# Shaping a minibinder against an MmcQ/YjbR protein

The binder covers a surface of strands and loops on its target, an MmcQ/YjbR family DNA-binding protein from Enterobacterales. Aromatic and aliphatic side chains lie there among several lysines and an arginine. The starting design, a 92-residue minibinder, meets them mainly with helices 2 and 3.

Target sequence: MDGKTLQAHAKRVALEMPFTEHCWPFGPEYDVFKVGGKIFMLMATVRGRLHVSLKSDPETSLLNQQIYRGVEPGYHLNKKHWISVYGTDDVTVTDLITDSWNLVVDKLPNKDQKRIRPT

Starting design: MLKEYVEELKELLAIFIKEMYKAFFKDEEKYHSFAMVINVITKVLKDVEKGKVENISESLEDLKDLKEDFNVSFPDKLEEVMKVVYELVKLQ

Predicted complex (target, then binder):
């Protein structure tokens, strides 16, 4: 996927996740996506490279960086817990976004988790 | 009392602007991280003028996220001053 297609897909996937808020707390060049008040996805452009940054646990982060050419350590983020995706296939991007959303929700108070995941 | 803390925020903002410019030619990631902090402080200053208490509360959380998730170091004083500003605007 090219960078524009990547970000368009990522935005669509993120907005379909329950209780997702799209906002710009750090300025208009940084699209931020939150669940339960916590960031799970950020979209930006650096030197013409469009990317999507996602939360990931450290072991999964290192593995995905080795498997997927378009997955790098989080740009200006805690590189232990964040990755930056510059390109990969649609299914992989969807899975990475879903994983980030789940990681963030799993750390919310139980009351919020039940509200966000009503089952 | 609010005026004093607003002036303190402006002094901290000036420090971050200076640090951002120092990073511009040396460390692009640090430059962008300082720019994010500057955006948060600037938004708070505007929200104080408009009395937007809930927006200031959200900006406090955004600052915590920057400290925890982004490679940005800033003094604890910034969070302390912003918390006092939030409480004083809330009372007015």
């Amino acid at each position: 996927m090219d960078g524009k297609t990547l970000q368009a897909h990522a935005k669509r996937v993120a907005l379909e996740m329950p209780f997702t808020e799209h906002c710009w707390p750090f300025g208009p060049e940084y699209d931020v996506f939150k669940v339960g008040g916590k960031i799970f996805m950020l979209m930006a452009t650096v030197r013409g490279r469009l990317h999507v940054s996602l939360k990931s646990d450290p072991e999964t982060s290192l593995l995905n960086q080795q498997i997927y050419r378009g997955v790098e350590p989080g740009y200006h983020l805690n590189k232990k817990h964040w990755i930056s995706v510059y390109g990969t296939d649609d299914v992989t991007v969807t899975d990475l976004i879903t994983d980030s959303w789940n990681l963030v929700v799993d750390k919310l108070p139980n009351k919020d988790q039940k509200r966000i995941r009503p089952t | 009392m609010l005026k004093e803390y607003v002036e303190e925020l402006k002094e901290l903002l000036a420090i971050f602007i200076k640090e951002m410019y120092k990073a511009f030619f040396k460390d692009e990631e640090k430059y962008h991280s300082f720019a994010m902090v500057i955006n948060v402080i600037t938004k708070v200053l505007k929200d104080v003028e408009k009395g937007k208490v809930e927006n200031i509360s959200e900006s406090l959380e955004d600052l915590k996220d920057l400290k925890e998730d982004f490679n940005v170091s800033f003094p604890d004083k910034l969070e302390e001053v912003m918390k006092v500003v939030y409480e004083l605007v809330k009372l007015q």

Every structure and binding outcome here is a computer prediction, not a measurement. Each trial mutates the incumbent, the best design so far, and is compared with it.

## Helix 2 and the target's loops

Trial 1. What does E29W do on binder helix 2?

Result: Predicted affinity is about the same. Glutamate lies against target Y75 and H76, hydrogen-bonds to the H76 backbone and forms a salt bridge with target K79. Tryptophan keeps only the H76 packing, suggesting that the polar contacts are dispensable in this design.

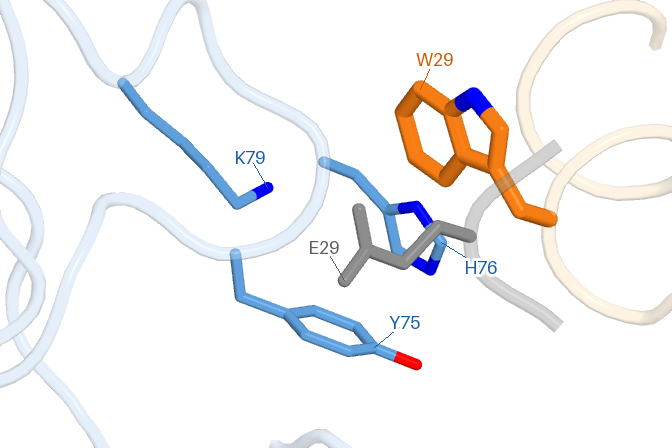
E29W, with the old side chain gray, the new one orange, and target Y75, H76 and K79 blue. The close-ups each come from a single predicted structure, whose polar contacts are dashed; the text counts only contacts that most of the models share.

Trial 2. How does the neighbouring mutation E28S fare?

Result: Predicted binding hardly changes. The short serine gives up packing and a salt bridge with target R47, but its hydrogen bond to target Y75 may compensate.

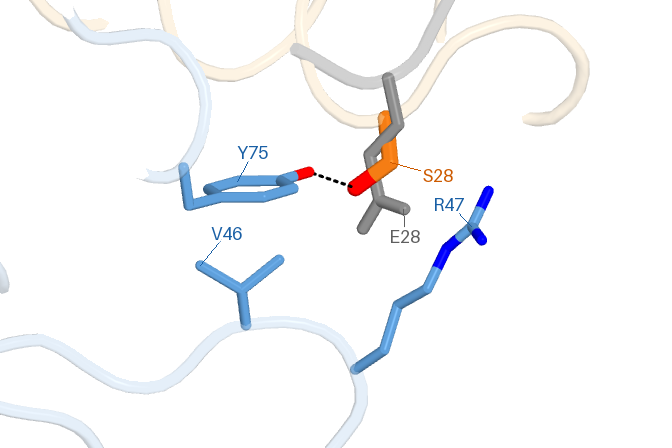
E28S beside target V46, R47 and Y75.

Trial 3. What happens when E29Q removes a charge?

Result: Predicted affinity holds level. Like tryptophan, glutamine retains only the packing against target H76. The starting design remains the incumbent.

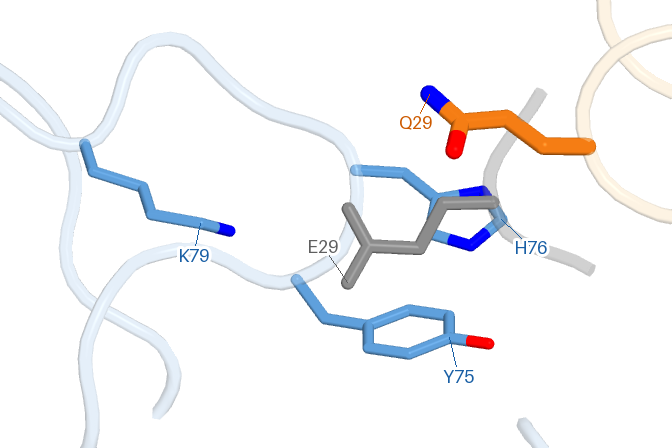
E29Q with target Y75, H76 and K79.

## Helix 3, the target's strands and nearby loops

Trial 4. What follows from E28A, E29H and M36L on helix 2, plus D69E on helix 3?

Result: Predicted affinity decreases sharply. The binder cannot be placed reliably, so its new contacts are unknown. Beyond altering both glutamates, the mutations replace M36, which rests on target F26, Y30 and H76, and lengthen D69, which hydrogen-bonds to target N78 and W82. No single mutation can be blamed.

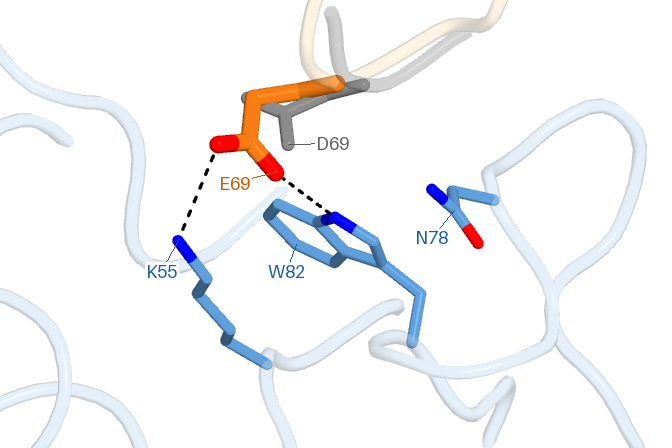
D69E with target K55, N78 and W82.

Trial 5. How does F70H, at the end of helix 3, compare?

Result: Predicted binding is weaker. Phenylalanine sits among target F26, L42, H76 and L77, while the histidine variant has no dependable modelled position. A polar ring probably suits this largely hydrophobic pocket poorly.

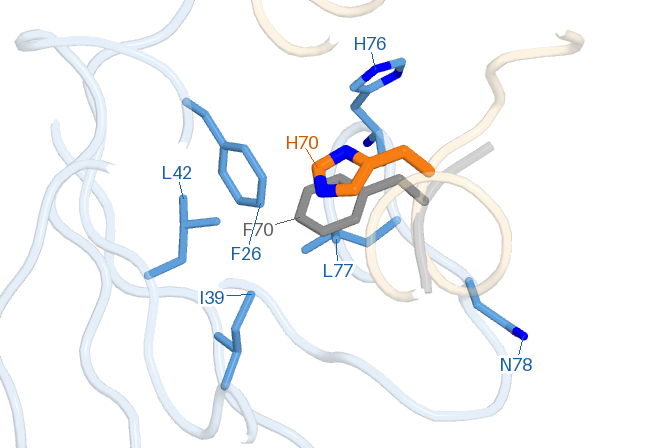
F70H with target F26, L42, H76 and L77.

Trial 6. What do Y31F and T42K on helix 2 do together with D65Q on helix 3?

Result: Predicted affinity increases, and all three mutations enter the incumbent. Binder positions 31 and 42 make no consistent target contact before or after. At 65, a salt bridge to target K38 gives way to packing against K38 and I39 and a hydrogen bond to the I39 backbone.

Binder E61 now pairs with target K38, and binder D69 with target K55, though binder F70 leaves target F26. Glutamine's longer reach and donor amide plausibly help, but its contribution is not isolated.

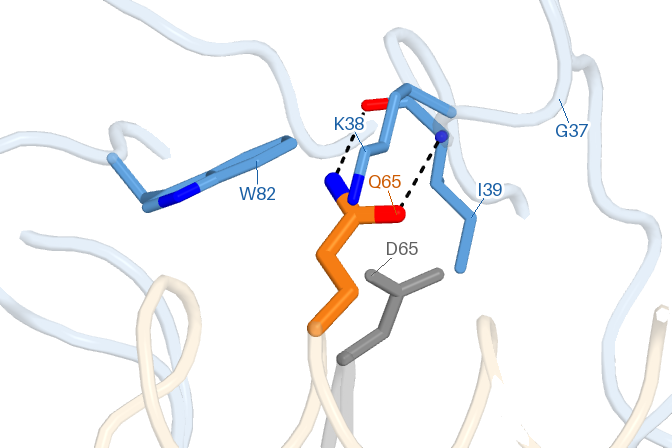
D65Q beside target K38, I39 and W82.

Trial 7. What is the effect of F70M?

Result: Predicted binding is stronger, and M70 is carried forward. Methionine keeps the incumbent phenylalanine's contacts with target I39, L77 and W82 and its backbone hydrogen bond with N78, and also reaches target L42. A flexible, unbranched chain may fit this pocket better than a rigid ring.

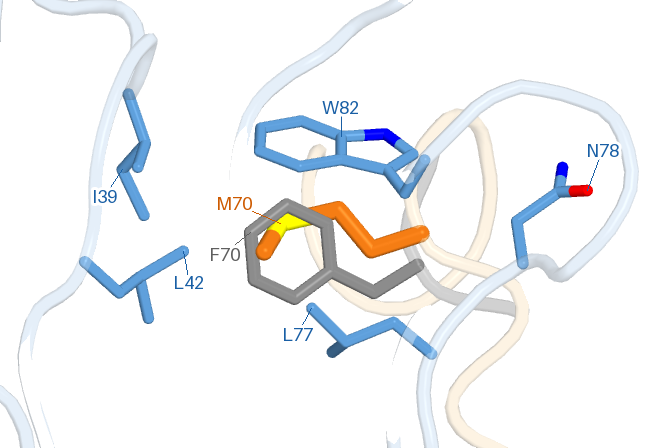
F70M among target I39, L42, L77 and W82.

Trial 8. What comes of combining M70I with V40L on helix 2 and L91N on helix 4?

Result: Predicted affinity decreases. Binder position 40 touches target F26 either way, and 91 has no lasting contact. Isoleucine loses methionine's packing and backbone bond, only grazing target H76, L77 and N78. Its shorter, branched shape is the likeliest cause, although three residues change.

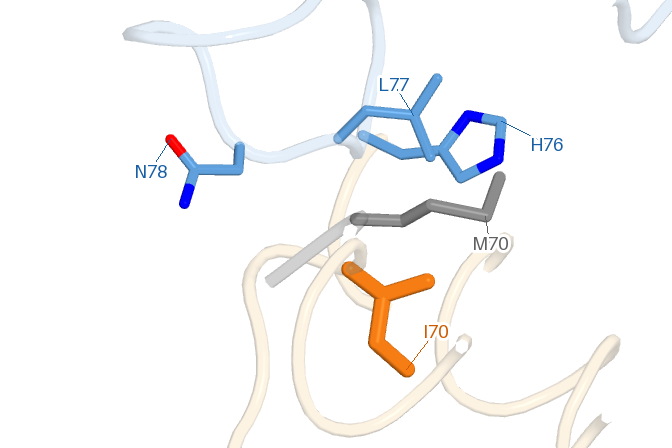
M70I near target H76, L77 and N78, with the old binder laid onto the new pose.

Trial 9. What about M70L with E29K and H32V on helix 2?

Result: Predicted binding is far weaker. Leucine merely brushes target H76 and L77, again hinting that branching fits badly. Binder K29 loses the salt bridge to target K79, and V32 touches target Y30 instead of V46. Binder S33 also loses its hydrogen bonds to target H76, so the damage may be shared.

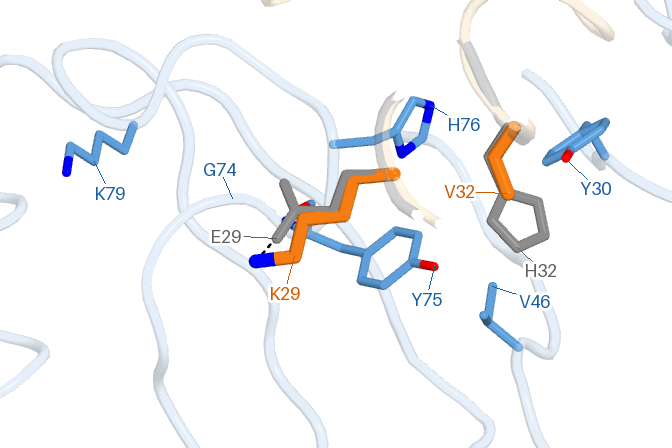
E29K and H32V with target Y30, V46, Y75, H76 and K79.

## Along the face of helix 2

Trial 10. What does lengthening a polar side chain with S33Q do?

Result: Predicted affinity is essentially unchanged, so the incumbent stays. Both residues hydrogen-bond to the backbone of target H76. Glutamine trades serine's second hydrogen bond for packing on that histidine, while binder M36 loses contact with it, apparently an even exchange.

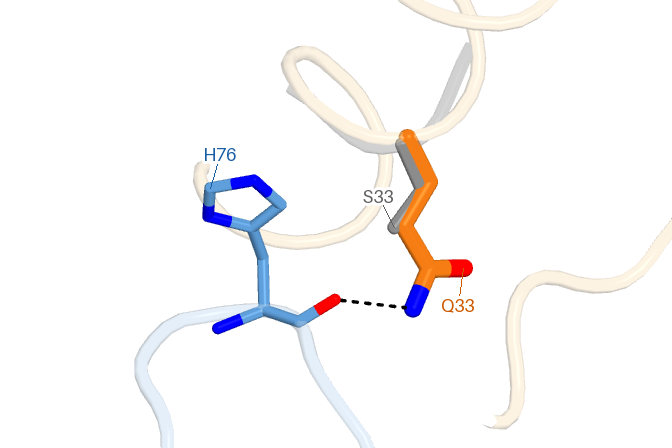
S33Q beside target H76.

Trial 11. How does the design respond to E28H?

Result: Predicted binding stays much the same, and the mutation is not kept. Histidine loses the salt bridge to target R47 but still lies against it, adding packing and a hydrogen bond with target Y75. As with serine, the charge seems unnecessary.

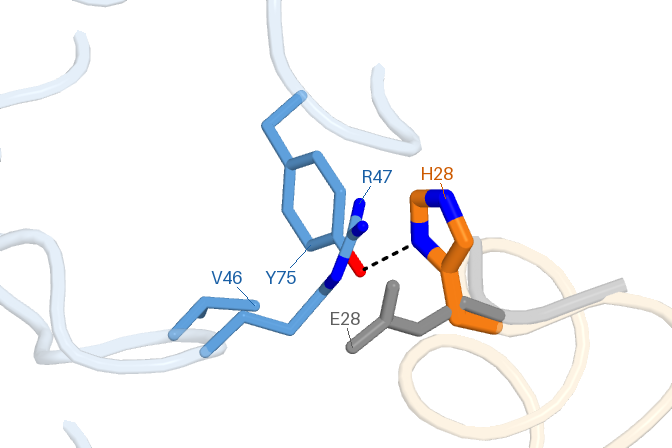
E28H with target V46, R47 and Y75.

Trial 12. What happens with S33Q, A35L, V40L and L91N together?

Result: Predicted affinity increases, and the incumbent takes all four. Binder L35 reaches the target's E29 and Y30, where alanine makes no stable contact. Binder L40 adds target P25 to its F26 contact, Q33 meets target H76 as in trial 10, and N91 has no regular partner.

The larger leucines plausibly help by covering more of the loop. S33Q is neutral alone, and V40L and L91N also appear in the losing trial 8, so A35L is a candidate, though it is not tested separately.

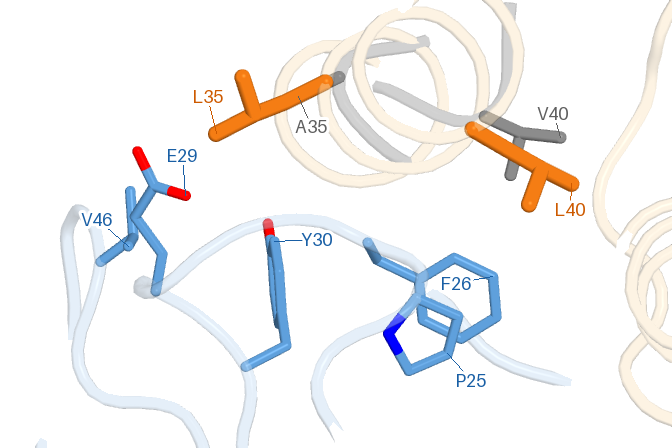
V40L and A35L with target P25, F26, E29 and Y30.

Trial 13. What does K43L do one turn farther along?

Result: Predicted binding is weaker. Leucine settles against target P25, which lysine only skims, while binder D69 loses its packing on target K55. These contacts do not clearly explain the decrease.

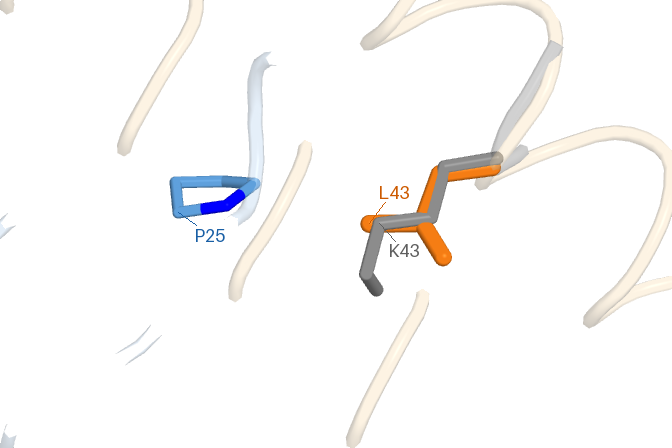
K43L beside target P25.

## Around the target's lysines

Trial 14. How do L35K and M36F on helix 2 fare with D62R on helix 3?

Result: Predicted affinity decreases greatly, and no trustworthy arrangement of the complex emerges. In the incumbent, L35 and M36 both cover target Y30, and D62 forms a salt bridge with target K34. Arginine could repel that lysine, and added charge at 35 or bulk at 36 could upset packing, but these effects cannot be separated.

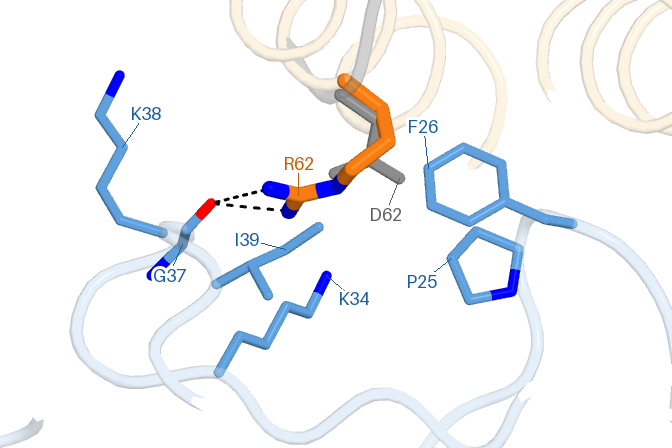
D62R with target F26, K34 and K38.

Trial 15. What results from E29M on helix 2 with D62Q and Q65R on helix 3?

Result: Predicted binding is much weaker. Binder M29 keeps only its contact with target Y75, and Q62 exchanges the salt bridge to target K34 for a hydrogen bond. Binder R65 loses its hold on target I39 and brings positive charge close to K38. Removing two acids and adding a base probably suits this lysine-rich surface poorly.

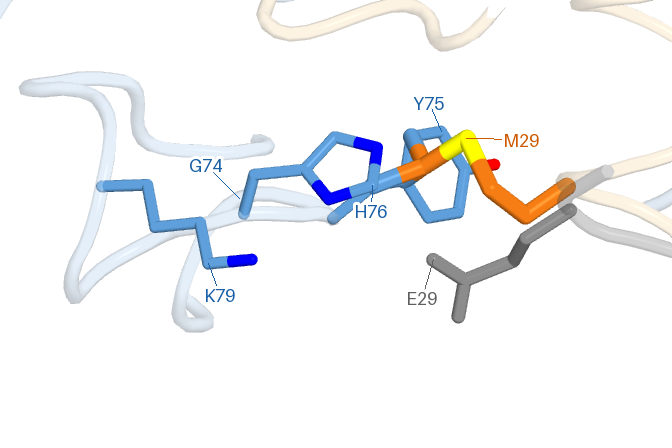
E29M with target Y75, H76 and K79.

Trial 16. What if Q65D and M70F restore two starting residues, alongside N71K in the loop after helix 3?

Result: Predicted affinity decreases. Aspartate regains the salt bridge to target K38 but loses I39, and binder E61 loses its own bridge to K38. Phenylalanine still fills the pocket, and position 71 touches target N78 either way. The outcome agrees with trials 6 and 7 without singling out a mutation.

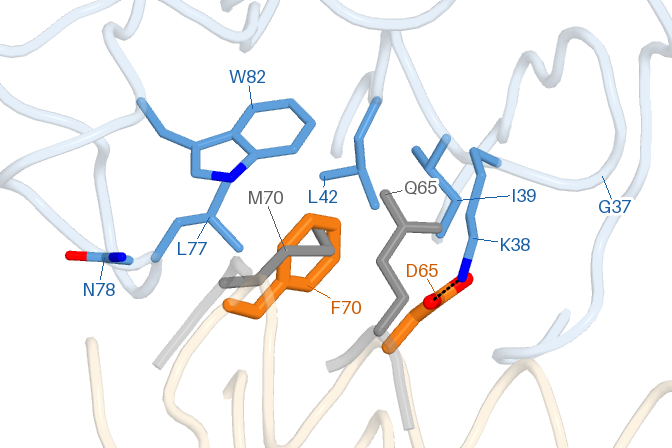
M70F and Q65D with target K38, I39, L42, L77 and W82.

Trial 17. What does E29T do on binder helix 2?

Result: Predicted binding is weaker. Threonine touches target H76 and hydrogen-bonds to the Y75 backbone, but loses the bonds to K79 and the H76 backbone. Tryptophan and glutamine lose those harmlessly in the starting design, so threonine's short, branched shape or the changed surroundings may matter. Binder H32 also slips off target Y75.

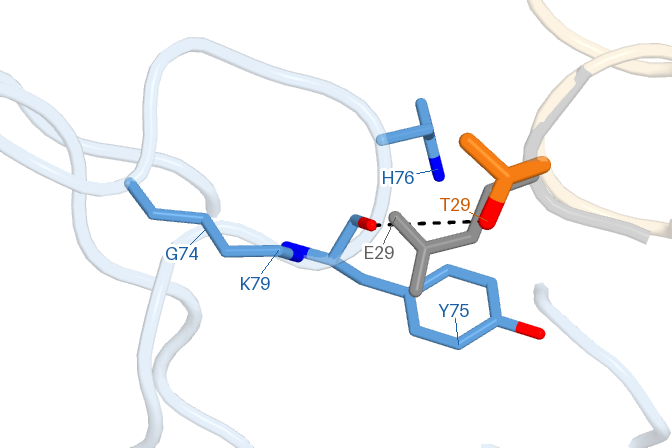
E29T with target Y75, H76 and K79.

## The whole interface

The best design comes from trial 12, with predicted binding far stronger than at the start. It carries Y31F, S33Q, A35L, V40L, T42K, D65Q, F70M and L91N.

Final design: MLKEYVEELKELLAIFIKEMYKAFFKDEEKFHQFLMVINLIKKVLKDVEKGKVENISESLEDLKQLKEDMNVSFPDKLEEVMKVVYELVKNQ

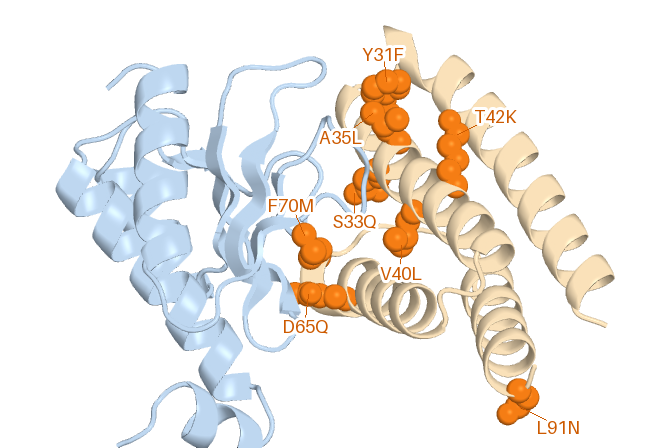
The final complex, with the target pale blue, the binder pale orange and side chains that differ from the start as orange spheres.

On binder helix 3, the predictions favor flexible, hydrophobic methionine at 70 against target I39, L77 and W82, the only gain traced to a single mutation. They also favor designs with glutamine at 65 bonding to the target's I39 backbone, and acids at 61, 62 and 69 facing target K38, K34 and K55.

On helix 2, the favored design lays nonpolar L35, M36 and L40 over the target loop from P25 to Y30, with binder N39 hydrogen-bonding to it. Binder E29, H32 and Q33 hold the target's Y75 and H76 region, while position 28 tolerates serine or histidine.

The predictions argue against histidine at binder position 70, threonine at 29 and leucine at 43. Less directly, because the evidence comes from combined mutations, they argue against branched side chains at 70 and positive charges at 29, 62 or 65, next to the target's lysines.